The target was a protein from Elasmobranchii, the sharks and rays, containing a TNF homology domain (THD). Its binding site lay mainly along exposed β-strands and their adjoining loops, and the binder was a 93-residue miniprotein.

Target sequence: MKYNAAGYLVIPTNGIYFIYAQVTFKCLQDCSKLVQQFFVSIFKKNNHYQDPEVLLKSYVRPQAKGDDFLKISTYQGGAFKLYADDHMYVEVPKNSRISVHEQETYFGAFLLEPSASD

Starting binder: GLVVGPANTLEEFERALAQAIAQADGIQVTIQFTYKGRDARGRLRLESVVIVLNPTTEEAKREFRENRAEFERQVRENARRLGIPESLVVIFN

The two are predicted to dock like this:
Amino acid sequence: MKYNAAGYLVIPTNGIYFIYAQVTFKCLQDCSKLVQQFFVSIFKKNNHYQDPEVLLKSYVRPQAKGDDFLKISTYQGGAFKLYADDHMYVEVPKNSRISVHEQETYFGAFLLEPSASD
Amino acid sequence: GLVVGPANTLEEFERALAQAIAQADGIQVTIQFTYKGRDARGRLRLESVVIVLNPTTEEAKREFRENRAEFERQVRENARRLGIPESLVVIFN
């Protein structure tokens, strides 16, 4: 299964936002037992929507199983029209070995262009 | 290797790509999908697919050079089958 890696970001006002996340996968031992790839998805949801909507998804293949140490990061971002109370979140595979150091794994947003409350 | 099976839906296309890179020994791969809303039937609308391939060993570099054209053909054939404009599919080496 999947789980939320970084909690929620809540959009305060309507506008165009740049949404970004970096997730760092780190394995220090027994790395040959890891899944051959992992994914990072960025979703939005809102109480007014039935289902969450995926905005960005990355697939990343870690190195061959001959490595006893593996560290790999994936960064993705994009500009999206978002609405107040949109909840943004990141999903990764269940049991992912994620570095929680803030310079290595982070999730953020900033307003590019405000819009009227259309 | 980098074999991308036929796909008739966007979900099958994602799966086929994920399967291909899961078997790409010696190649560091990132695939990024960007989605912008849904179509009239409620299906996710794909805005872009960016594929970055970086073979990291001399053996992988040689094999990739030999197989790159077929991999790219398979990806673009699936995109064409799905009606995804070719300009939305970007492949870097």

In the starting design, the binder's first strand paired through backbone hydrogen bonds with target L55, K57, Y59 and R61. Its first helix lay against target Q37 and Y59, and binder D25 formed a salt bridge with target R61. All structures and binding effects described here came from calculation rather than experiment.

## Design 1

A18G+V29R+F33M was predicted to bind far more weakly than the starting design. No reliable complex emerged, so the new contacts were unknown. Binder A18 and F33 had both rested against target Y59, and V29 had paired with the backbone of target R61. Lost ring contact, a helix loosened by glycine or repulsion between arginines could each have contributed.

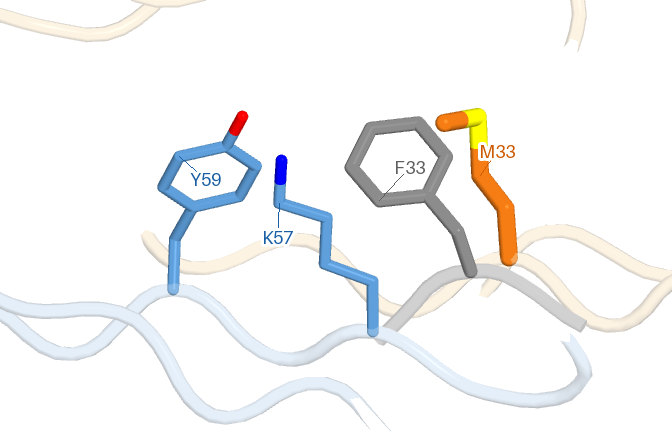
F33M near target K57 and Y59, overlaid on the earlier pose, with the old side chain gray, the new one orange and target residues blue. Each close-up shows one of several predicted models, with close polar atoms joined by dashes; the text follows the consensus of the predictions, so the two can differ.

## Design 2

I27M+F33V+L44A was far inferior to the starting design by the score. Binder V33 kept the backbone bond to target K57 but lost phenylalanine's contact with Y59. A44 gave up leucine's contact with target E53, while M27 remained peripheral. The smaller side chains at 33 and 44 probably covered the target less well.

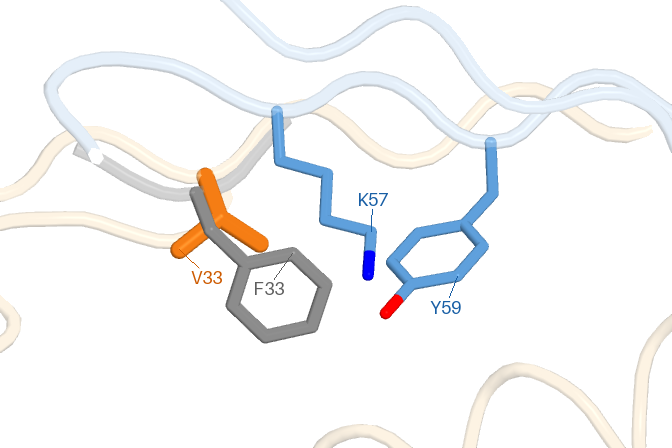
F33V beside target K57 and Y59.

## Design 3

L44E+E47R+T56V was predicted to bind more tightly than the starting design. Binder E47 had made no lasting contact, whereas the longer arginine donated a hydrogen bond to the backbone of target A79. V56 offered a nonpolar surface to target Q63, which threonine had only grazed. E44 settled against target V54, though close to the like charge of E53. Binder R38 also gained a bond to the backbone of target P52. No single mutation could be credited, and all three were carried forward in what became the current lead.

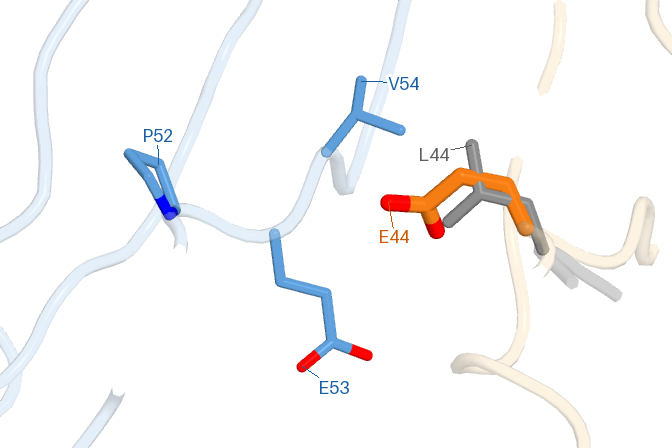
L44E beside target P52, E53 and V54.

## Design 4

With A18Q+A22L+Y35E, predicted binding was far worse than for the current lead. Binder Y35 had spread across target V54, L55, L56 and K57, but glutamate retained only the backbone bond to L55. Q18 reached target Y59, and L22 met target Q36 and Q37. These gains apparently could not offset replacing a broad ring with a charge on a largely nonpolar patch.

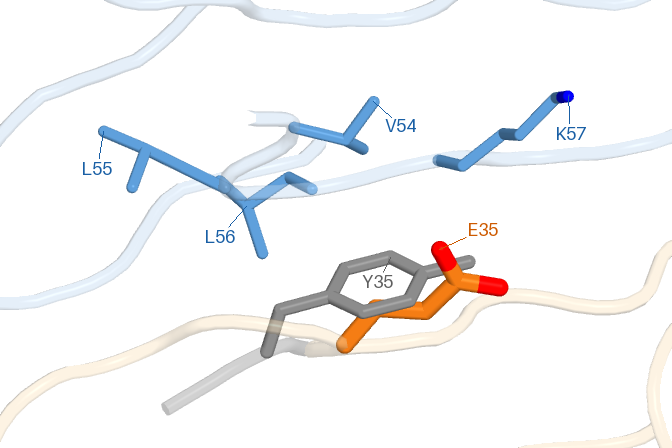
Y35E beside target V54, L55, L56 and K57.

## Design 5

I21Q alone was predicted to bind far more weakly than the current lead. Binder I21 had leaned on target Q37 and bonded through its backbone to R61. The glutamine variant had no dependable pose, so contacts could not explain the loss. In this sequence, the polar amide may have been a poor substitute for a hydrophobic side chain.

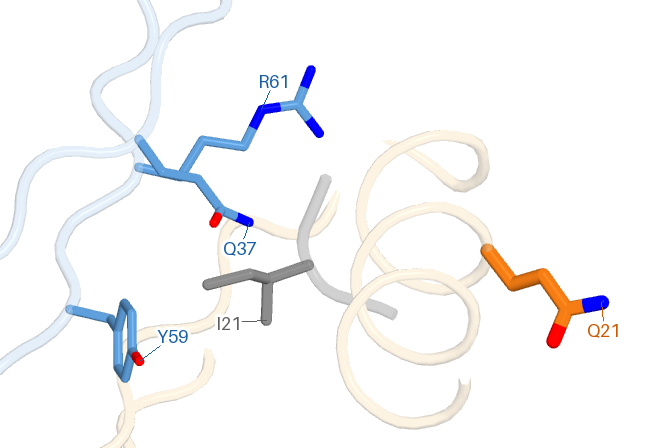
I21Q near target Q37, Y59 and R61, overlaid on the earlier pose.

## Design 6

By the score, I21L+A24K+I27R+E44I was far inferior to the current lead, and its placement was uncertain. Binder I21 and A24 had both bonded through their backbones to target R61, with I27 nearby, so the two added positive charges may have been repelled. Any benefit from removing the acidic E44 beside target E53 was hidden.

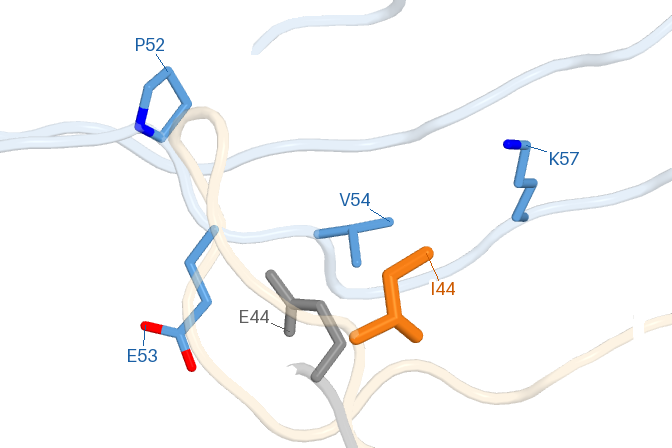
E44I near target P52, E53, V54 and K57, overlaid on the earlier pose.

## Design 7

R38S+E44K+V56W was predicted to bind worse than the current lead. The short binder S38 lost arginine's bond to the backbone of target P52 and most of its contact with E53. K44 formed no salt bridge with E53 and only brushed V54, while the bulky W56 met target K65 instead of Q63. The backbone bond between binder V29 and target R61 also disappeared, suggesting looser strand pairing.

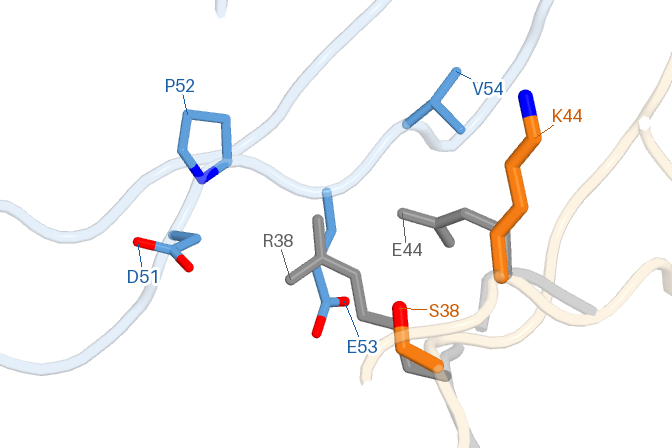
R38S and E44K beside target D51, P52, E53 and V54.

## Design 8

Predicted binding of Q28L+T30I+R38K+R47K was far weaker than that of the current lead, with no convincing pose. Binder R38 and R47 had bonded to the backbone at target P52 and A79. Lysine preserves the charge but lacks arginine's reach and multiple donor nitrogens, which may have mattered. The changes at Q28, against target Q63, and T30, near V60, could also have been responsible.

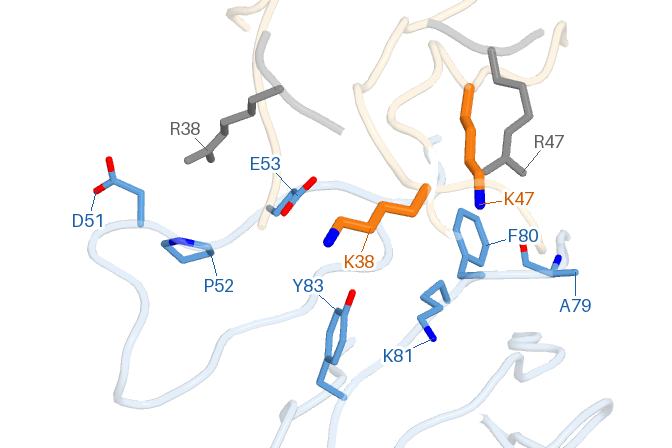
R38K and R47K near target P52, E53, A79 and F80, overlaid on the earlier pose.

## Design 9

E14K+A24P+I27L was far inferior to the current lead by the score and could not be placed reliably. Binder E14 and I27 had made only glancing contacts, but the backbone of A24 had bonded to target R61. Proline restricts backbone geometry and might have distorted that loop.

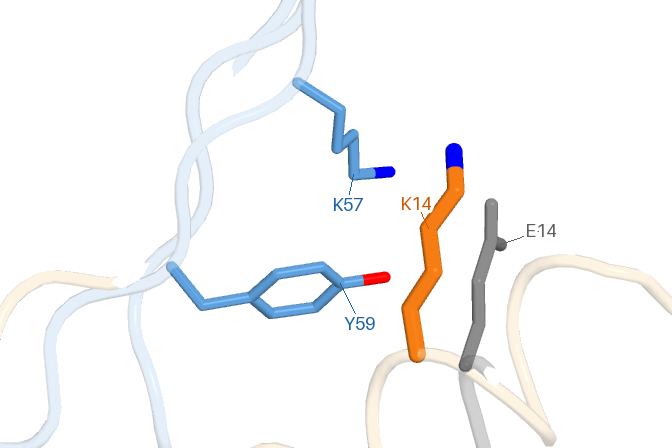
E14K near target K57 and Y59.

## Design 10

A18L was predicted to bind better than the current lead. In that lead, binder A18 had offered only a backbone bond to target Q37. Leucine lost this bond in the model but reached the ring of target Y59. Because it was the sole mutation, the gain belonged to leucine, probably through burial of nonpolar surface against the ring. This design became the current lead.

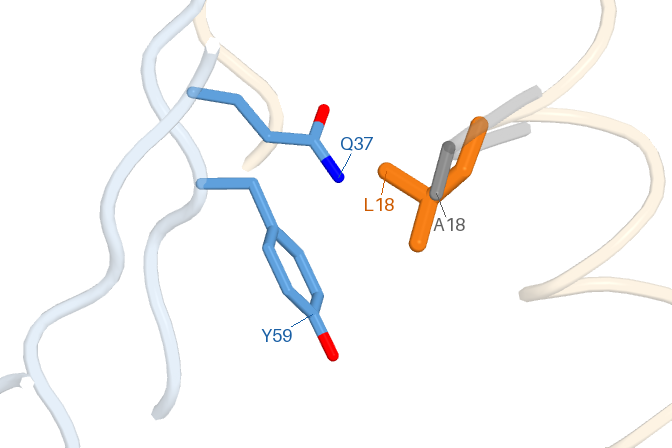
A18L beside target Q37 and Y59.

## Design 11

E14L+D25R+I27T was predicted to bind far worse than the current lead, and no trustworthy complex was obtained. Binder E14 had lain at the fringe of target Y59, and I27 had bonded through its backbone to Q63. The likeliest cause was D25R, which replaced the salt-bridge partner of target R61 with a like charge, although it was not tested alone.

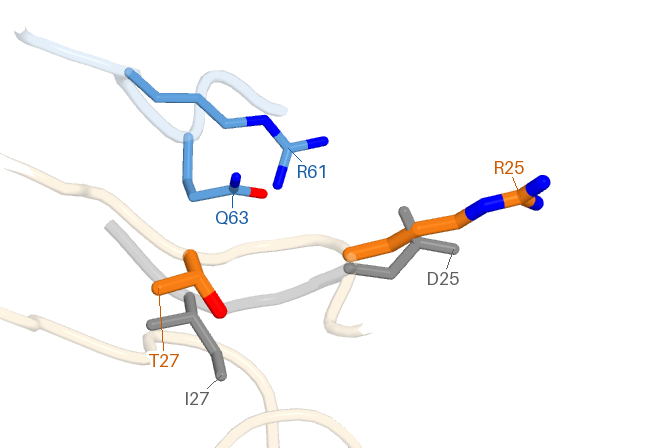
D25R and I27T near target R61 and Q63, overlaid on the earlier pose.

## Design 12

I21Q+A22E+V29T+F92Q was superior to the current lead by the score. Binder I21 had been contributing only its backbone bond to target R61. Glutamine kept that bond, added others to target Q37 and the backbone of Y59, and nestled against all three residues. E22 gained a backbone bond to R61, T29 preserved the strand pairing, and position 92 stayed off the interface.

I21Q had been strongly unfavorable in design 5, so its effect appeared to depend on context. Binder L18 or the accompanying mutations may have positioned the amide to find partners. All four mutations passed into the current lead.

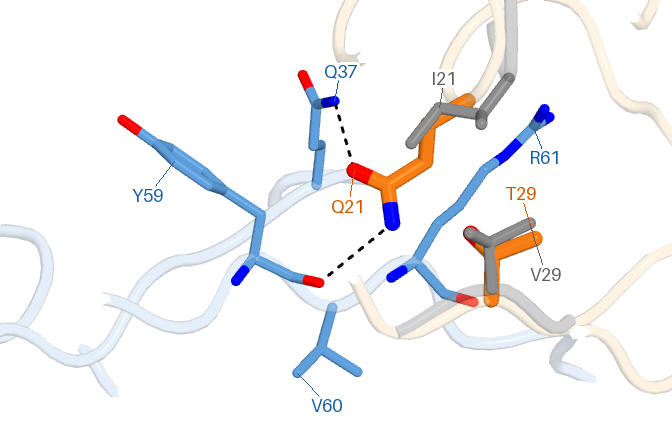
I21Q and V29T beside target Q37, Y59, V60 and R61.

## Design 13

T30K+G37P+N67E was predicted to bind more weakly than the current lead. Binder T30 had sat lightly against target S58, Y59, V60 and T74. Lysine pressed against V60, while binder Q28 lost contact with target P62 and I72, and binder Y35 with L56. P37, like glycine, only skimmed target E53, and position 67 stayed clear of the target.

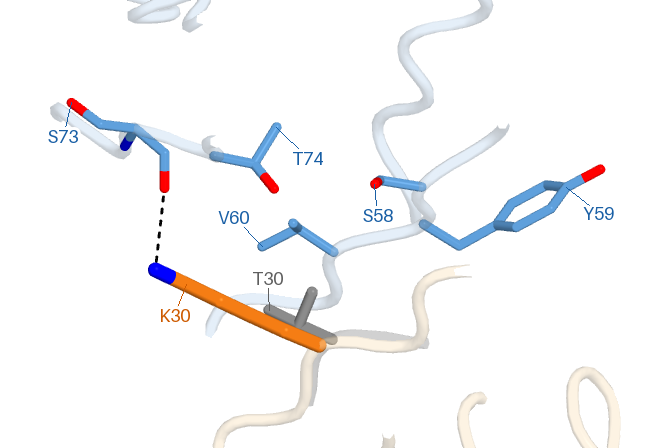
T30K beside target S58, Y59, V60, S73 and T74.

## Design 14

G37P alone was predicted to bind about as well as the current lead, and was not kept. Both glycine and proline made only faint contact with target E53, so proline was unlikely to explain the preceding loss by itself.

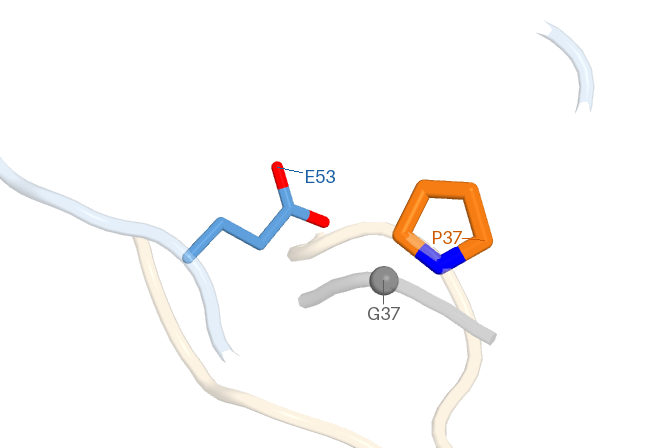
G37P beside target E53.

## Design 15

T30K alone was far inferior to the current lead by the score. The binder shifted, leaving K30 without a stable contact. Binder Q28 lost target I72, and Q32 lost both S58 and its bond to the backbone of Y75. A long, charged side chain apparently fitted poorly where threonine had sat. The contacts did not explain why the penalty was milder in design 13.

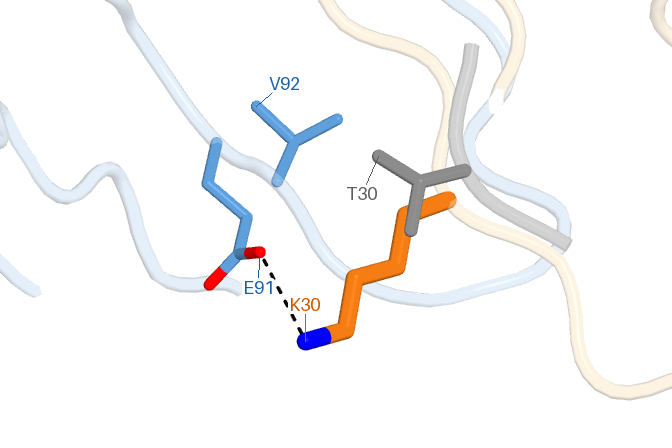
T30K with target E91 and V92, the old binder overlaid on the new pose.

## Design 16

Q32N+K36G+G37P left predicted binding essentially unchanged from the current lead, and was not kept. The shorter binder N32 bonded to target S58 in place of glutamine's bond to the backbone of Y75, plausibly an even exchange. K36 had held no lasting contact, and G36 and P37 only grazed target E53.

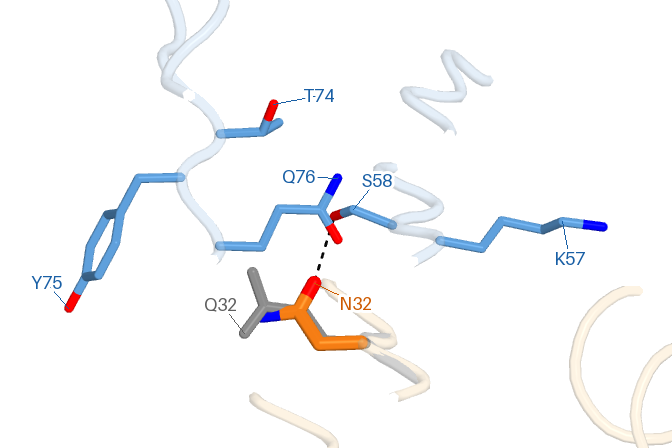
Q32N beside target K57, S58, T74, Y75 and Q76.

## The final binder

Design 12 was the best overall, carrying A18L+I21Q+A22E+V29T+L44E+E47R+T56V+F92Q. It was predicted to bind far better than the starting design, with a confidently modelled interface.

Final binder: GLVVGPANTLEEFERALLQAQEQADGIQTTIQFTYKGRDARGRERLRSVVIVLNPVTEEAKREFRENRAEFERQVRENARRLGIPESLVVIQN

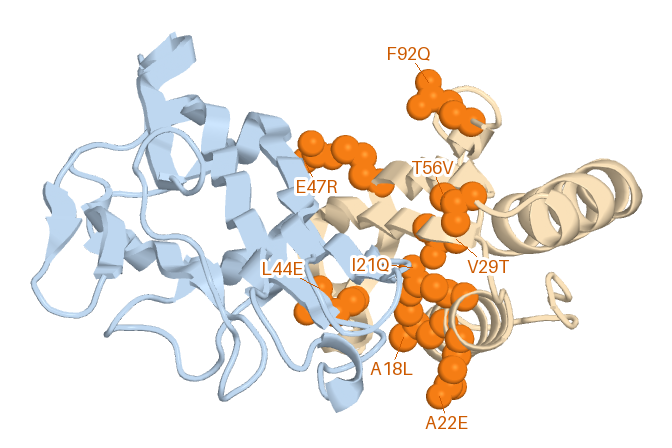
The final complex, with the target pale blue, the binder pale orange and side chains differing from the start as orange spheres.

The predictions favored a binder strand pairing at positions 29, 31, 33 and 35 with target R61, Y59, K57 and L55. They favored leucine at 18 and phenylalanine at 33 against target Y59, and tyrosine at 35 across V54 to L56. Around target R61, the preferred arrangement was an acidic residue at 25 and backbone bonds from 21, 22 and 24. Glutamine at 21 was favored only alongside L18, E22, T29 and Q92. Arginines at 38 and 47 reached the target backbone at P52 and A79, and a compact valine at 56 met Q63. Binder positions 32, 36 and 37 tolerated the changes tried.

The clearest substitution to avoid was lysine at 30, where the small threonine was preferred. On weaker evidence from combined mutations, the predictions also disfavored positive charge near target R61, proline at 24, loss of the rings at 33 and 35, and replacement of the arginines at 38 and 47.